A tyrosine on a loop near the start of the chain marks this site on the acyl-coenzyme A thioesterase THEM4, from Eubacteriales. The binder is a 76-residue helical miniprotein that meets it with its first and third helices. Every structure and binding effect described here is computed rather than measured.

Target sequence: MRYKVCGKQYRNDKCLVCGFDNPLSLGMDFWQLENGELAAYCICREYHQSYPGRTHGGVISALLDEVIGRAICITEPTCWGVTVELNVKFKQPVPLEEKLLIVGRITRNRSRMFEGSGEIYDGNGNVLATASGNYMKLPADKIVHTDDPEGPVNAMNWRLVDETPAPEYIELPY

Starting binder: SVPAANLSDDELMARADALLQILAQQQAKPEKPSKKAVDELDEALKEAAKRKLNKSNLFLYRMISQSYENMKRFQQ

This is the structural model for those sequences.
């Protein structure tokens, strides 16, 4: 099913997944879709391996955690999520040097908590990993402890990064 | 409803946040954003810019403003 891209999320500077100033980061952009879901593309490199040809389970977990936790921002842009529990199922090896599709969504939205789910697909639409998680909703100044008078936005350099042009559509395998 | 100038700082920022959430939910739809919600958010942010907000409301103001600018960049 093909969905129109209707938004691009901000990134911080040092995040392992989305960081724009972190040489260890995957440097990912996150695209808001018209169906209310969040999508990202990723290529894992040799530096993300557990074994040659295989992406580390911790990296897989970080990708899924990020996409699920960020999905709340689609409808609540000032809400940040803090991971309480993440359950990851590793169904097939996640290859290195190949384009992956990572998708996440909110499955239950409550006043102080949300639940979500996500998947990693290969280029053929095969499910490689899945996750479900529980997240606490916190204001940014409860998550980022800083003495910066401009607050957590400045402390993590939270901004829109325009390096990658937005795709018009993203195709989901479901 | 109550004009933005008559709201407390906490009430003003809560209104702005709620209006932003309305616009965020509309962004995922094929329809144009509500002009009323846009006008009310503009009023609230203009009023907030005049005030000396405490730390928590200032952080919220900055997040709302940035998210709103991001939405405008993505509107067709």
């Amino acid at each position: 099913m093909r969905y129109k891209v209707c938004g691009k999320q901000y990134r911080n500077d040092k995040c392992l997944v989305c960081g724009f100033d972190n040489p260890l980061s995957l440097g990912m952009d996150f695209w808001q879709l018209e169906n209310g879901e969040l999508a990202a593309y990723c290529i894992c490199r040799e530096y993300h391996q557990s074994y040659p040809g295989r992406t580390h389970g911790g990296v897989i977990s970080a990708l899924l955690d990020e996409v699920i936790g960020r999905a709340i921002c689609i409808t609540e842009p000032t809400c940040w999520g803090v991971t309480v529990e993440l359950n990851v199922k590793f169904k097939q090896p996640v290859p290195l040097e190949e384009k992956l599709l990572i998708v996440g969504r909110i499955t239950r939205n409550r006043s102080r908590m949300f639940e979500g789910s996500g998947e990693i697909y290969d280029g053929n639409g095969n499910v490689l990993a899945t996750a479900s998680g529980n997240y606490m909703k916190l204001p940014a100044d409860k998550i980022v402890h800083t003495d910066d008078p401009e607050g957590p936005v400045n402390a993590m350099n939270w901004r829109l990064v325009d390096e990658t042009p937005a795709p018009e559509y993203i195709e989901l395998p479901y | 409803s109550v004009p933005a100038a008559n709201l407390s700082d906490d009430e003003l920022m809560a209104r702005a946040d709620a209006l932003l959430q309305i616009l965020a939910q509309q962004q995922a739809k094929p329809e144009k954003p509500s002009k009323k919600a846009v006008d009310e958010l503009d009023e609230a942010l203009k009023e907030a810019a005049k005030r000396k907000l405490n730390k928590s409301n200032l952080f919220l103001y900055r997040m709302i403003s940035q998210s709103y600018e991001n939405m405008k960049r993505f509107q067709q």

Each round makes substitutions in the binder and compares the variant with the parent, the best design so far.

Does Asp17Phe/Gln21Leu/Gln27Glu favour or disfavour binding to the target? It is predicted to disfavour binding strongly, and no reliable pose emerges. In the parent, these helix 1 residues meet the target's Thr78, Glu76 and Cys6, respectively. Phenylalanine cannot make the aspartate's hydrogen bond to Thr78, and leucine puts hydrocarbon beside an acid, but neither can be blamed individually.

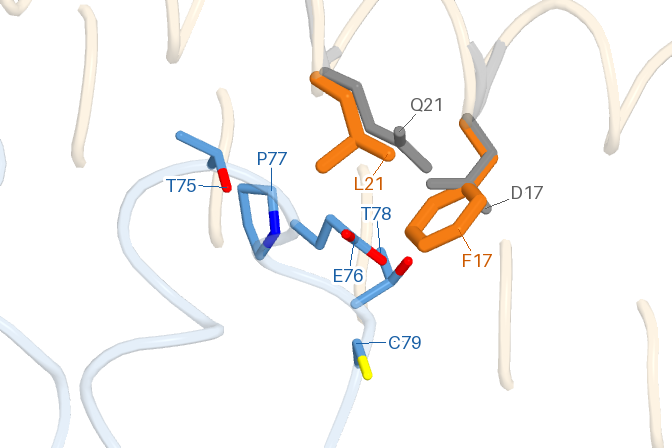
Gln21Leu and Asp17Phe overlaid on the parent's pose near target Glu76 and Thr78, with old side chains gray, new ones orange and target residues blue. In every panel, a dashed line is a polar contact in that particular model; the text goes by what most predictions agree on, which may be fewer bonds.

Does Gln21Asp/Ala24Arg/Arg62Ala confer improved recognition of the target? No, predicted recognition worsens sharply, leaving the binder's placement uncertain. The parent's small Ala24 fits against the target's Thr75 and Pro77, where arginine may be too large. Aspartate could also repel the target's Glu76, while alanine cannot keep helix 3's salt bridge to its Glu150.

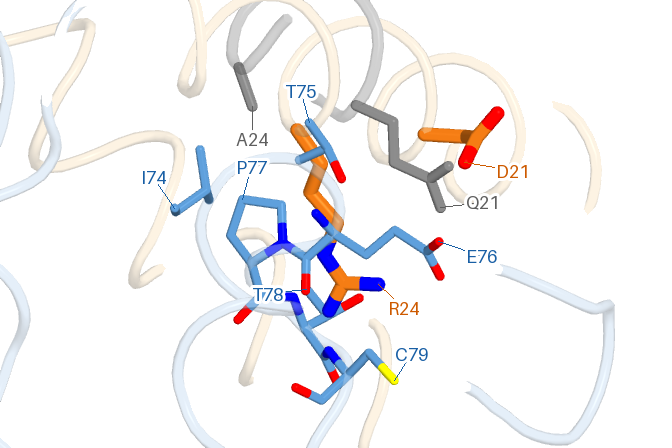
Ala24Arg and Gln21Asp overlaid on the parent's pose beside target Thr75, Glu76 and Pro77.

Any binding penalty from Gln25His/Phe59Arg? Yes, a large predicted penalty, with no dependable model of the complex. In the parent, Gln25 rests against the target's Thr75, and Phe59, on helix 3, against its Pro152. Aromatic rings pair well with proline, so a flexible, charged replacement may fit poorly, although the histidine could contribute too.

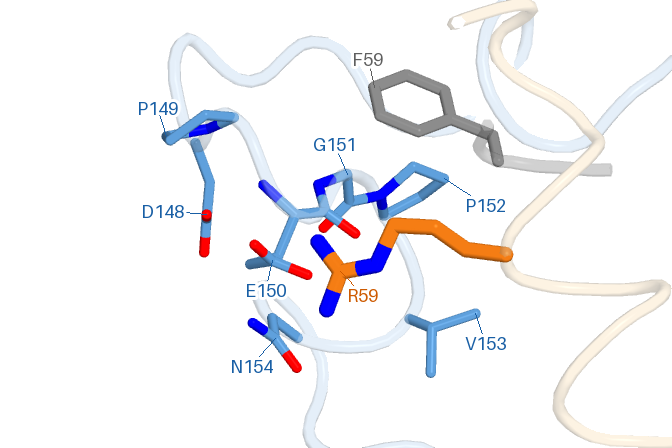
Phe59Arg overlaid on the parent's pose near target Glu150, Pro152 and Val153.

How does Ile64Ala/Phe74Ile bear on binding? It is expected to disfavour binding heavily, and the pose becomes doubtful. The parent's Ile64 only grazes the target's Thr78, whereas Phe74, late in helix 3, lies across target residues Val5 to Lys8 and Ala166. Losing that broad ring seems the likelier cause.

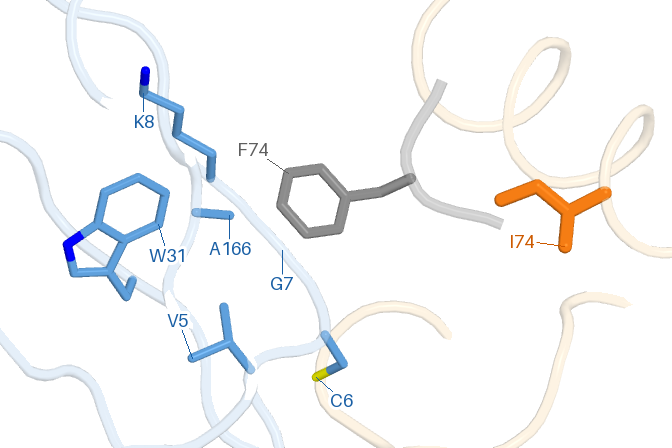
Phe74Ile overlaid on the parent's pose among target Val5, Cys6, Gly7, Lys8 and Ala166.

Is the target recognized better after Asp17Gln/Arg62Met/Arg73Gln? No, modelled recognition worsens. Gln17 preserves the hydrogen bond and packing with the target's Thr78. However, the neutral replacements on helix 3 give up salt bridges to the target's Glu150 and Asp162, and Gln73 hardly reaches its Leu160. These acidic loops appear to suit positive partners.

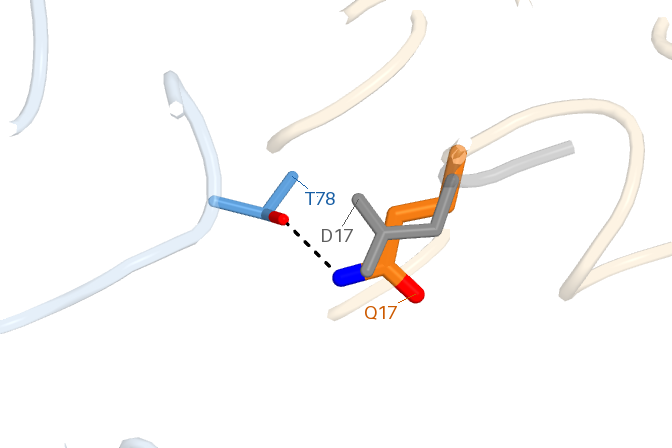
Asp17Gln beside target Thr78.

Is there a binding cost to Gln21Met/Ala28Gly/Met63Trp? Yes, a steep one is predicted, and no convincing pose remains. The parent's Met63 nestles against the target's Thr78 and Trp80, where a rigid indole may not fit. Methionine also removes the amide beside the target's Glu76, and glycine may loosen helix 1 near its Leu33 and Glu34.

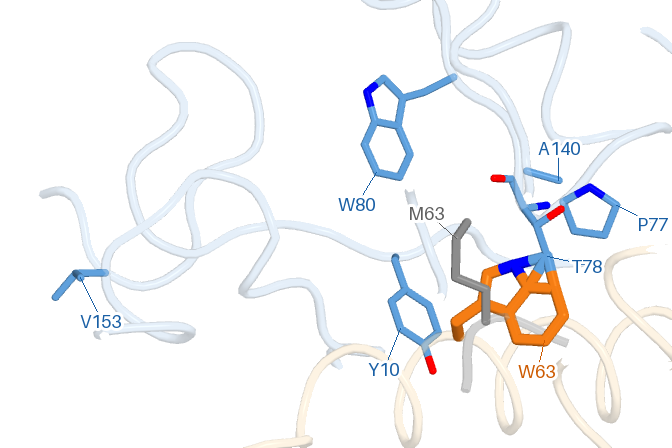
Met63Trp near target Thr78, Trp80 and Val153.

Is binding favoured or disfavoured by Gln21Tyr/Lys55Gln/Met71Trp? The prediction is that it is greatly disfavoured, with no trustworthy placement. In the parent, Gln21 leans on the target's Glu76, Met71 just brushes its Pro77, and Lys55 has no lasting contact. The added rings might crowd that target loop.

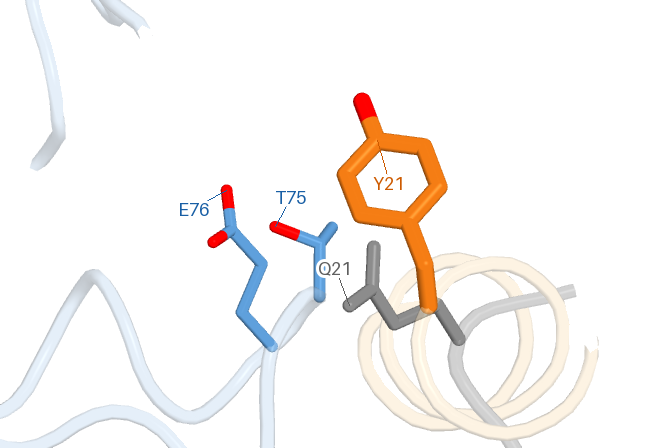
Gln21Tyr overlaid on the parent's pose beside target Thr75 and Glu76.

Does Lys36Gln/Leu58Lys/Phe59Tyr improve recognition of the target? Yes, predicted recognition improves, and this variant becomes the parent. Tyr59 keeps phenylalanine's contact with the target's Pro152, extends to its Ala140, Asp141 and Val153, and hydrogen-bonds to Asp141. Lys58 forms a salt bridge with the target's Glu150, replacing leucine's faint contact with Pro149. The binder's Arg62 now touches Val153, while position 36, on helix 2, still has no stable contact. Both helix 3 substitutions plausibly help.

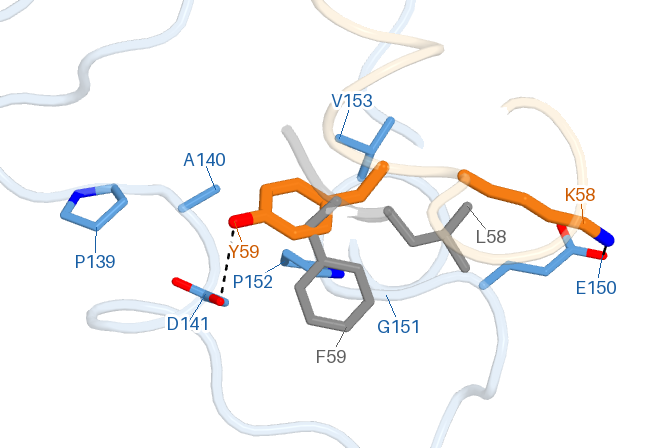
Phe59Tyr and Leu58Lys near target Ala140, Asp141, Glu150, Pro152 and Val153.

Any binding penalty from Ala28Ile/Tyr59Met/Leu60Gly? Yes, a penalty is predicted. Of the tyrosine's target partners, Met59 retains only Val153, and Gly60 gives up leucine's packing against the target's Thr78. Ile28 touches the target's Gly36 but loses the backbone hydrogen bond that the parent's alanine makes there. The interface seems to thin on both helices.

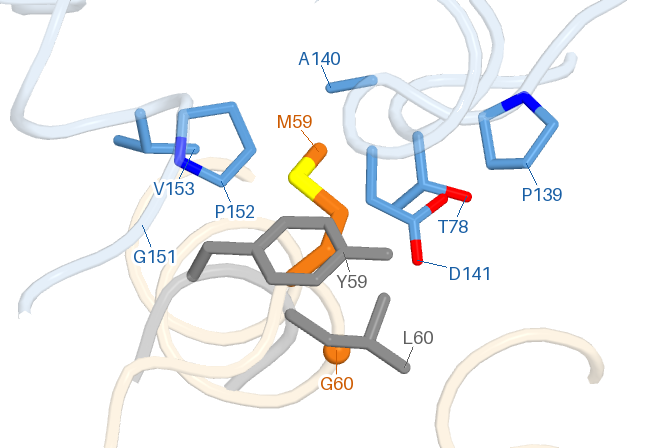
Tyr59Met and Leu60Gly near target Thr78, Asp141, Pro152 and Val153.

Does Asp17Arg/Tyr59Ile favour or disfavour binding? It disfavours binding in the model. Arg17 maintains the contacts with the target's Thr78, but Ile59, like methionine, reaches only its Val153. The binder's Ala28 and Pro30 also lose hold of the target's Gly36 and Glu34. Hydrophobicity alone seems a poor replacement for tyrosine's ring and hydroxyl.

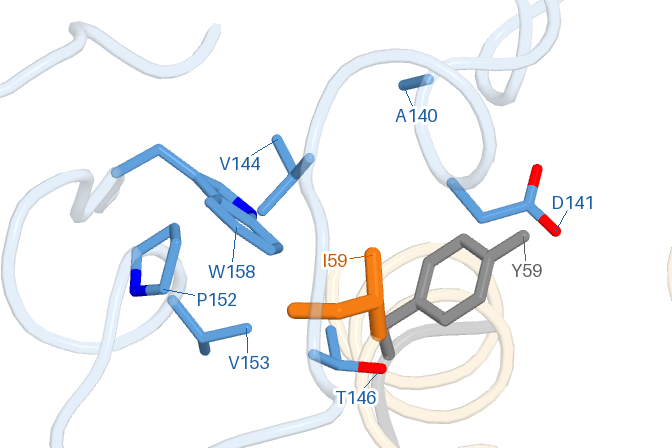
Tyr59Ile near target Ala140, Asp141, Pro152 and Val153.

Does Asp17Glu/Ala28Gln confer better recognition? No, computed recognition falls a long way. Glu17 keeps the contacts with the target's Thr78. Gln28 trades alanine's backbone pairing with the target's Gly36 for a side-chain hydrogen bond and touches its Ile74, while the binder's Pro30 leaves Glu34. These modest shifts do not explain so large a decline.

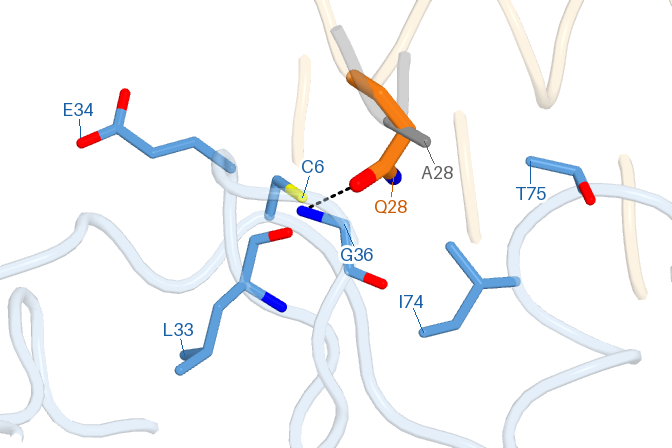
Ala28Gln near target Glu34, Gly36 and Ile74.

Does Gln25Ile/Met63Tyr/Ile64Val carry a binding penalty? Yes, a severe one is expected, and the pose is unresolved. The parent's Met63 contacts the target's Thr78, Trp80 and Val153, and tyrosine, like tryptophan, may be too rigid there. The other substitutions alter Gln25's packing against the target's Thr75 and Ile64's marginal contact with Thr78, so the cause stays open.

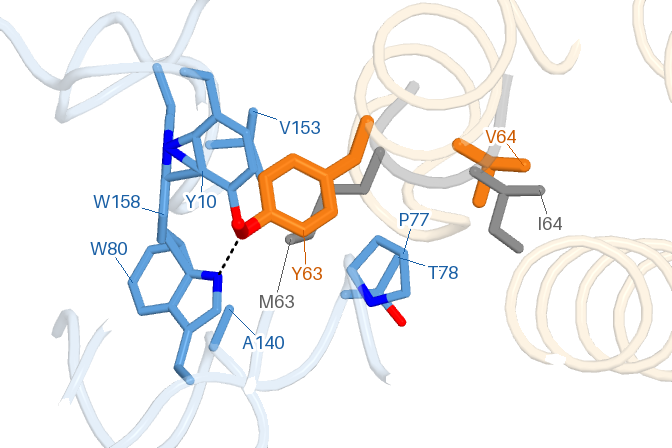
Met63Tyr and Ile64Val near target Thr78, Trp80 and Val153.

Which way does Gln21Phe/Pro30Val/Phe74His move binding? It is predicted to disfavour binding markedly, without yielding a credible pose. Histidine is smaller and more polar than the phenylalanine covering the target's Val5 to Lys8. Meanwhile, a nonpolar ring replaces the amide beside the target's Glu76, and valine replaces the loop proline against its Glu34. Any of these could contribute.

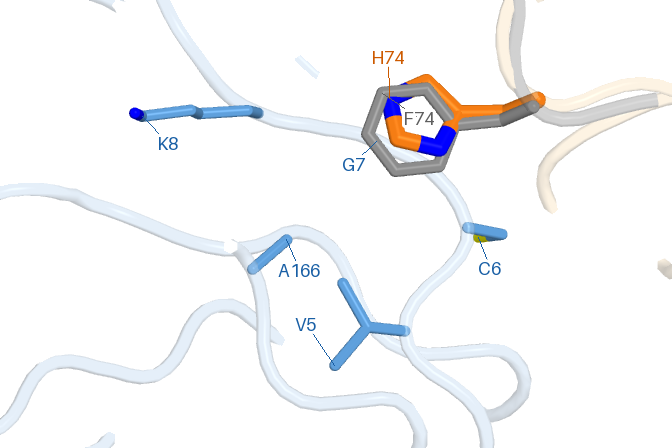
Phe74His near target Val5, Cys6, Gly7, Lys8 and Ala166.

Is recognition improved by Gln21Asn/Gln66Asn? Yes, modelled recognition improves, and both substitutions pass into the new parent. Asn21 still rests on the target's Glu76, and Asn66, on helix 3, keeps the packing and backbone hydrogen bond with its Tyr10. The binder's Arg62 leaves the target's Val153 and regains its salt bridge to Glu150. The shorter amides may let the helices settle more comfortably.

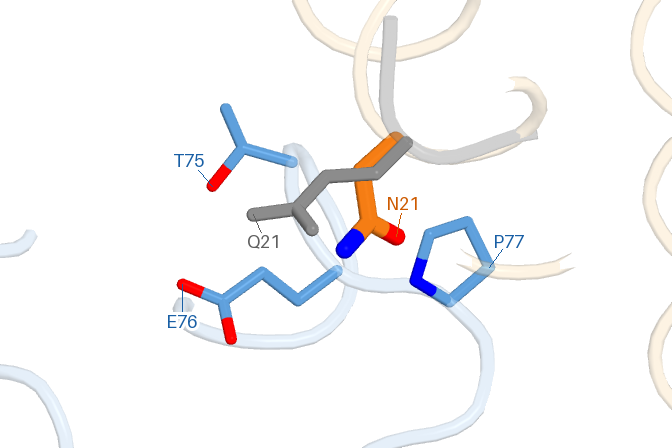
Gln21Asn beside target Thr75, Glu76 and Pro77.

Any binding penalty from Asn21Gln/Asn57Lys? Yes, the predicted penalty is large. Gln21 still meets the target's Glu76, and position 57, on helix 3, has no persistent contact before or after. The binder's Ser67 gains contact with the target's Pro77, but Arg62 loses its bridge to Glu150. That bridge may depend on the shorter amide at 21, though this pair cannot establish it.

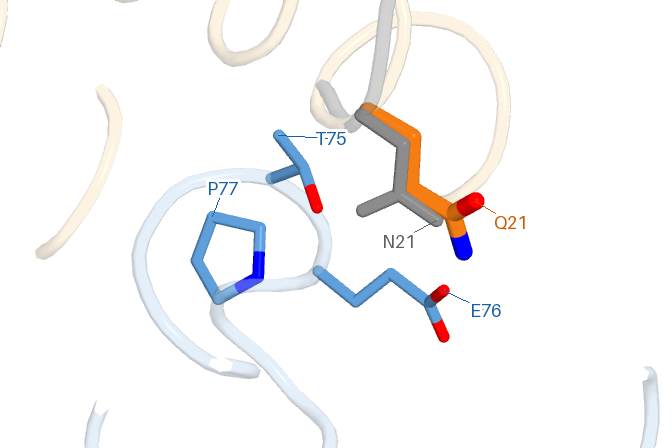
Asn21Gln beside target Thr75, Glu76 and Pro77.

Does Asp17Gln/Lys58Gln/Ile64Leu favour or disfavour binding? It is computed to disfavour binding. Gln17 keeps only the hydrogen bond to the target's Thr78, against which Leu64 now packs. Gln58 loses the salt bridge to the target's Glu150, and the binder's Tyr59 gains contact with Glu150 and Gly151 but drops its hydrogen bond to Asp141. These losses apparently outweigh the gains, including a hydrogen bond from binder Gln27 to target Cys6.

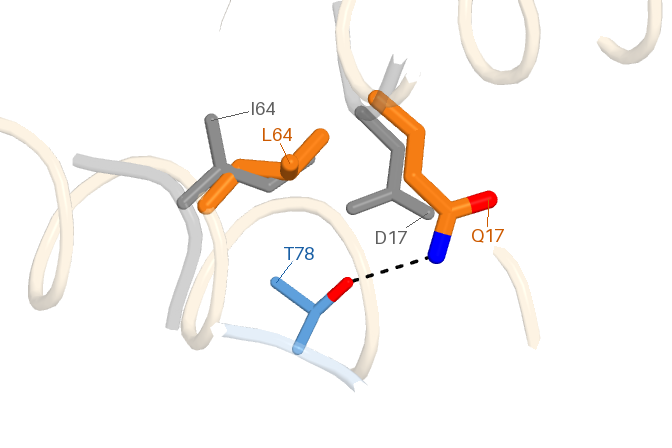
Asp17Gln and Ile64Leu beside target Thr78.

Does Leu20Arg/Phe74Pro confer improved recognition of the target? No, predicted recognition is far poorer, and the binder cannot be placed reliably. Arginine brings charge to helix 1 where leucine lies against the target's Pro77. Proline removes the ring spanning the target's Val5 to Lys8 and may also distort helix 3.

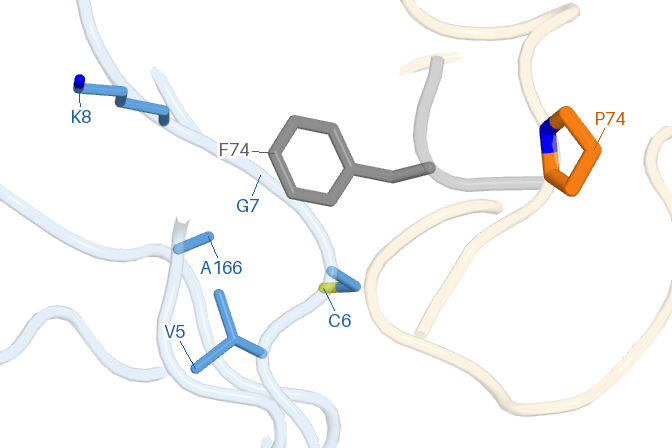
Phe74Pro overlaid on the parent's pose among target Val5, Cys6, Gly7, Lys8 and Ala166.

Is there a binding penalty for Pro30Gly/Asn57Lys? None; a bonus is predicted, and the variant is kept. Gly30 only skims the target's Glu34, where proline packed, and Lys57 makes no lasting contact, but the binder's Lys55 now meets the target's Pro149. A more flexible loop may permit that adjustment, although the contacts explain little. Since Asn57Lys also appears here, the earlier decline with Asn21Gln/Asn57Lys more probably reflects the glutamine.

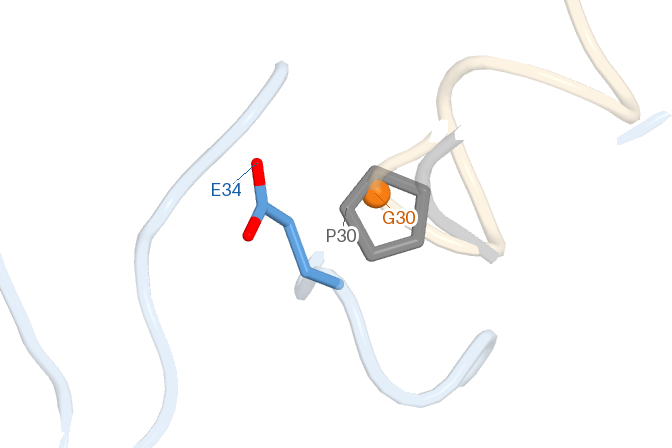
Pro30Gly beside target Glu34.

This last variant, carrying Gln21Asn/Pro30Gly/Lys36Gln/Asn57Lys/Leu58Lys/Phe59Tyr/Gln66Asn, is the best overall. It is predicted to bind far better than the starting design, with a confidently modelled interface.

Final binder: SVPAANLSDDELMARADALLNILAQQQAKGEKPSKQAVDELDEALKEAAKRKLNKSKKYLYRMISNSYENMKRFQQ

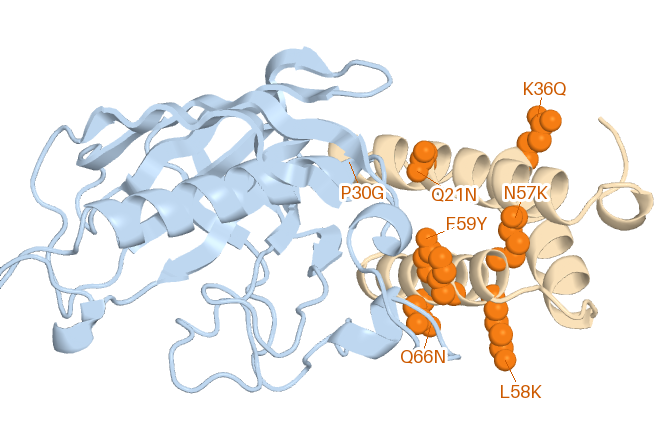
The whole final complex, with the target pale blue, the binder pale orange and side chains that differ from the start as orange spheres.

What, then, does this target want from a binder? On helix 3, the predictions favour tyrosine at 59, whose ring and hydroxyl suit the target's Pro152 and Asp141, and phenylalanine at 74 across its Val5 to Lys8. They favour leucine at 60 and flexible methionine at 63 by the target's Thr78 and Trp80, with asparagines at 66 and 70 against its Tyr10. Arginines at 62 and 73 complement the target's Glu150 and Asp162, and the binder's Lys55 hydrogen-bonds to the backbone of Thr146 and Asp148. Lysine at 58 is retained, though its salt bridge is not evident in the final model.

On helix 1, the predictions favour aspartate at 17 for the target's Thr78, leucine at 20 for its Pro77, a short neutral amide at 21 for its Glu76, and small alanines at 24 and 28. They argue against nonpolar, aromatic or acidic residues at 21, aromatics at 63, loss of the ring at 59, replacement of Phe74, and removal of positive charges facing the acidic loops. Because every round combines substitutions, each preference remains an inference.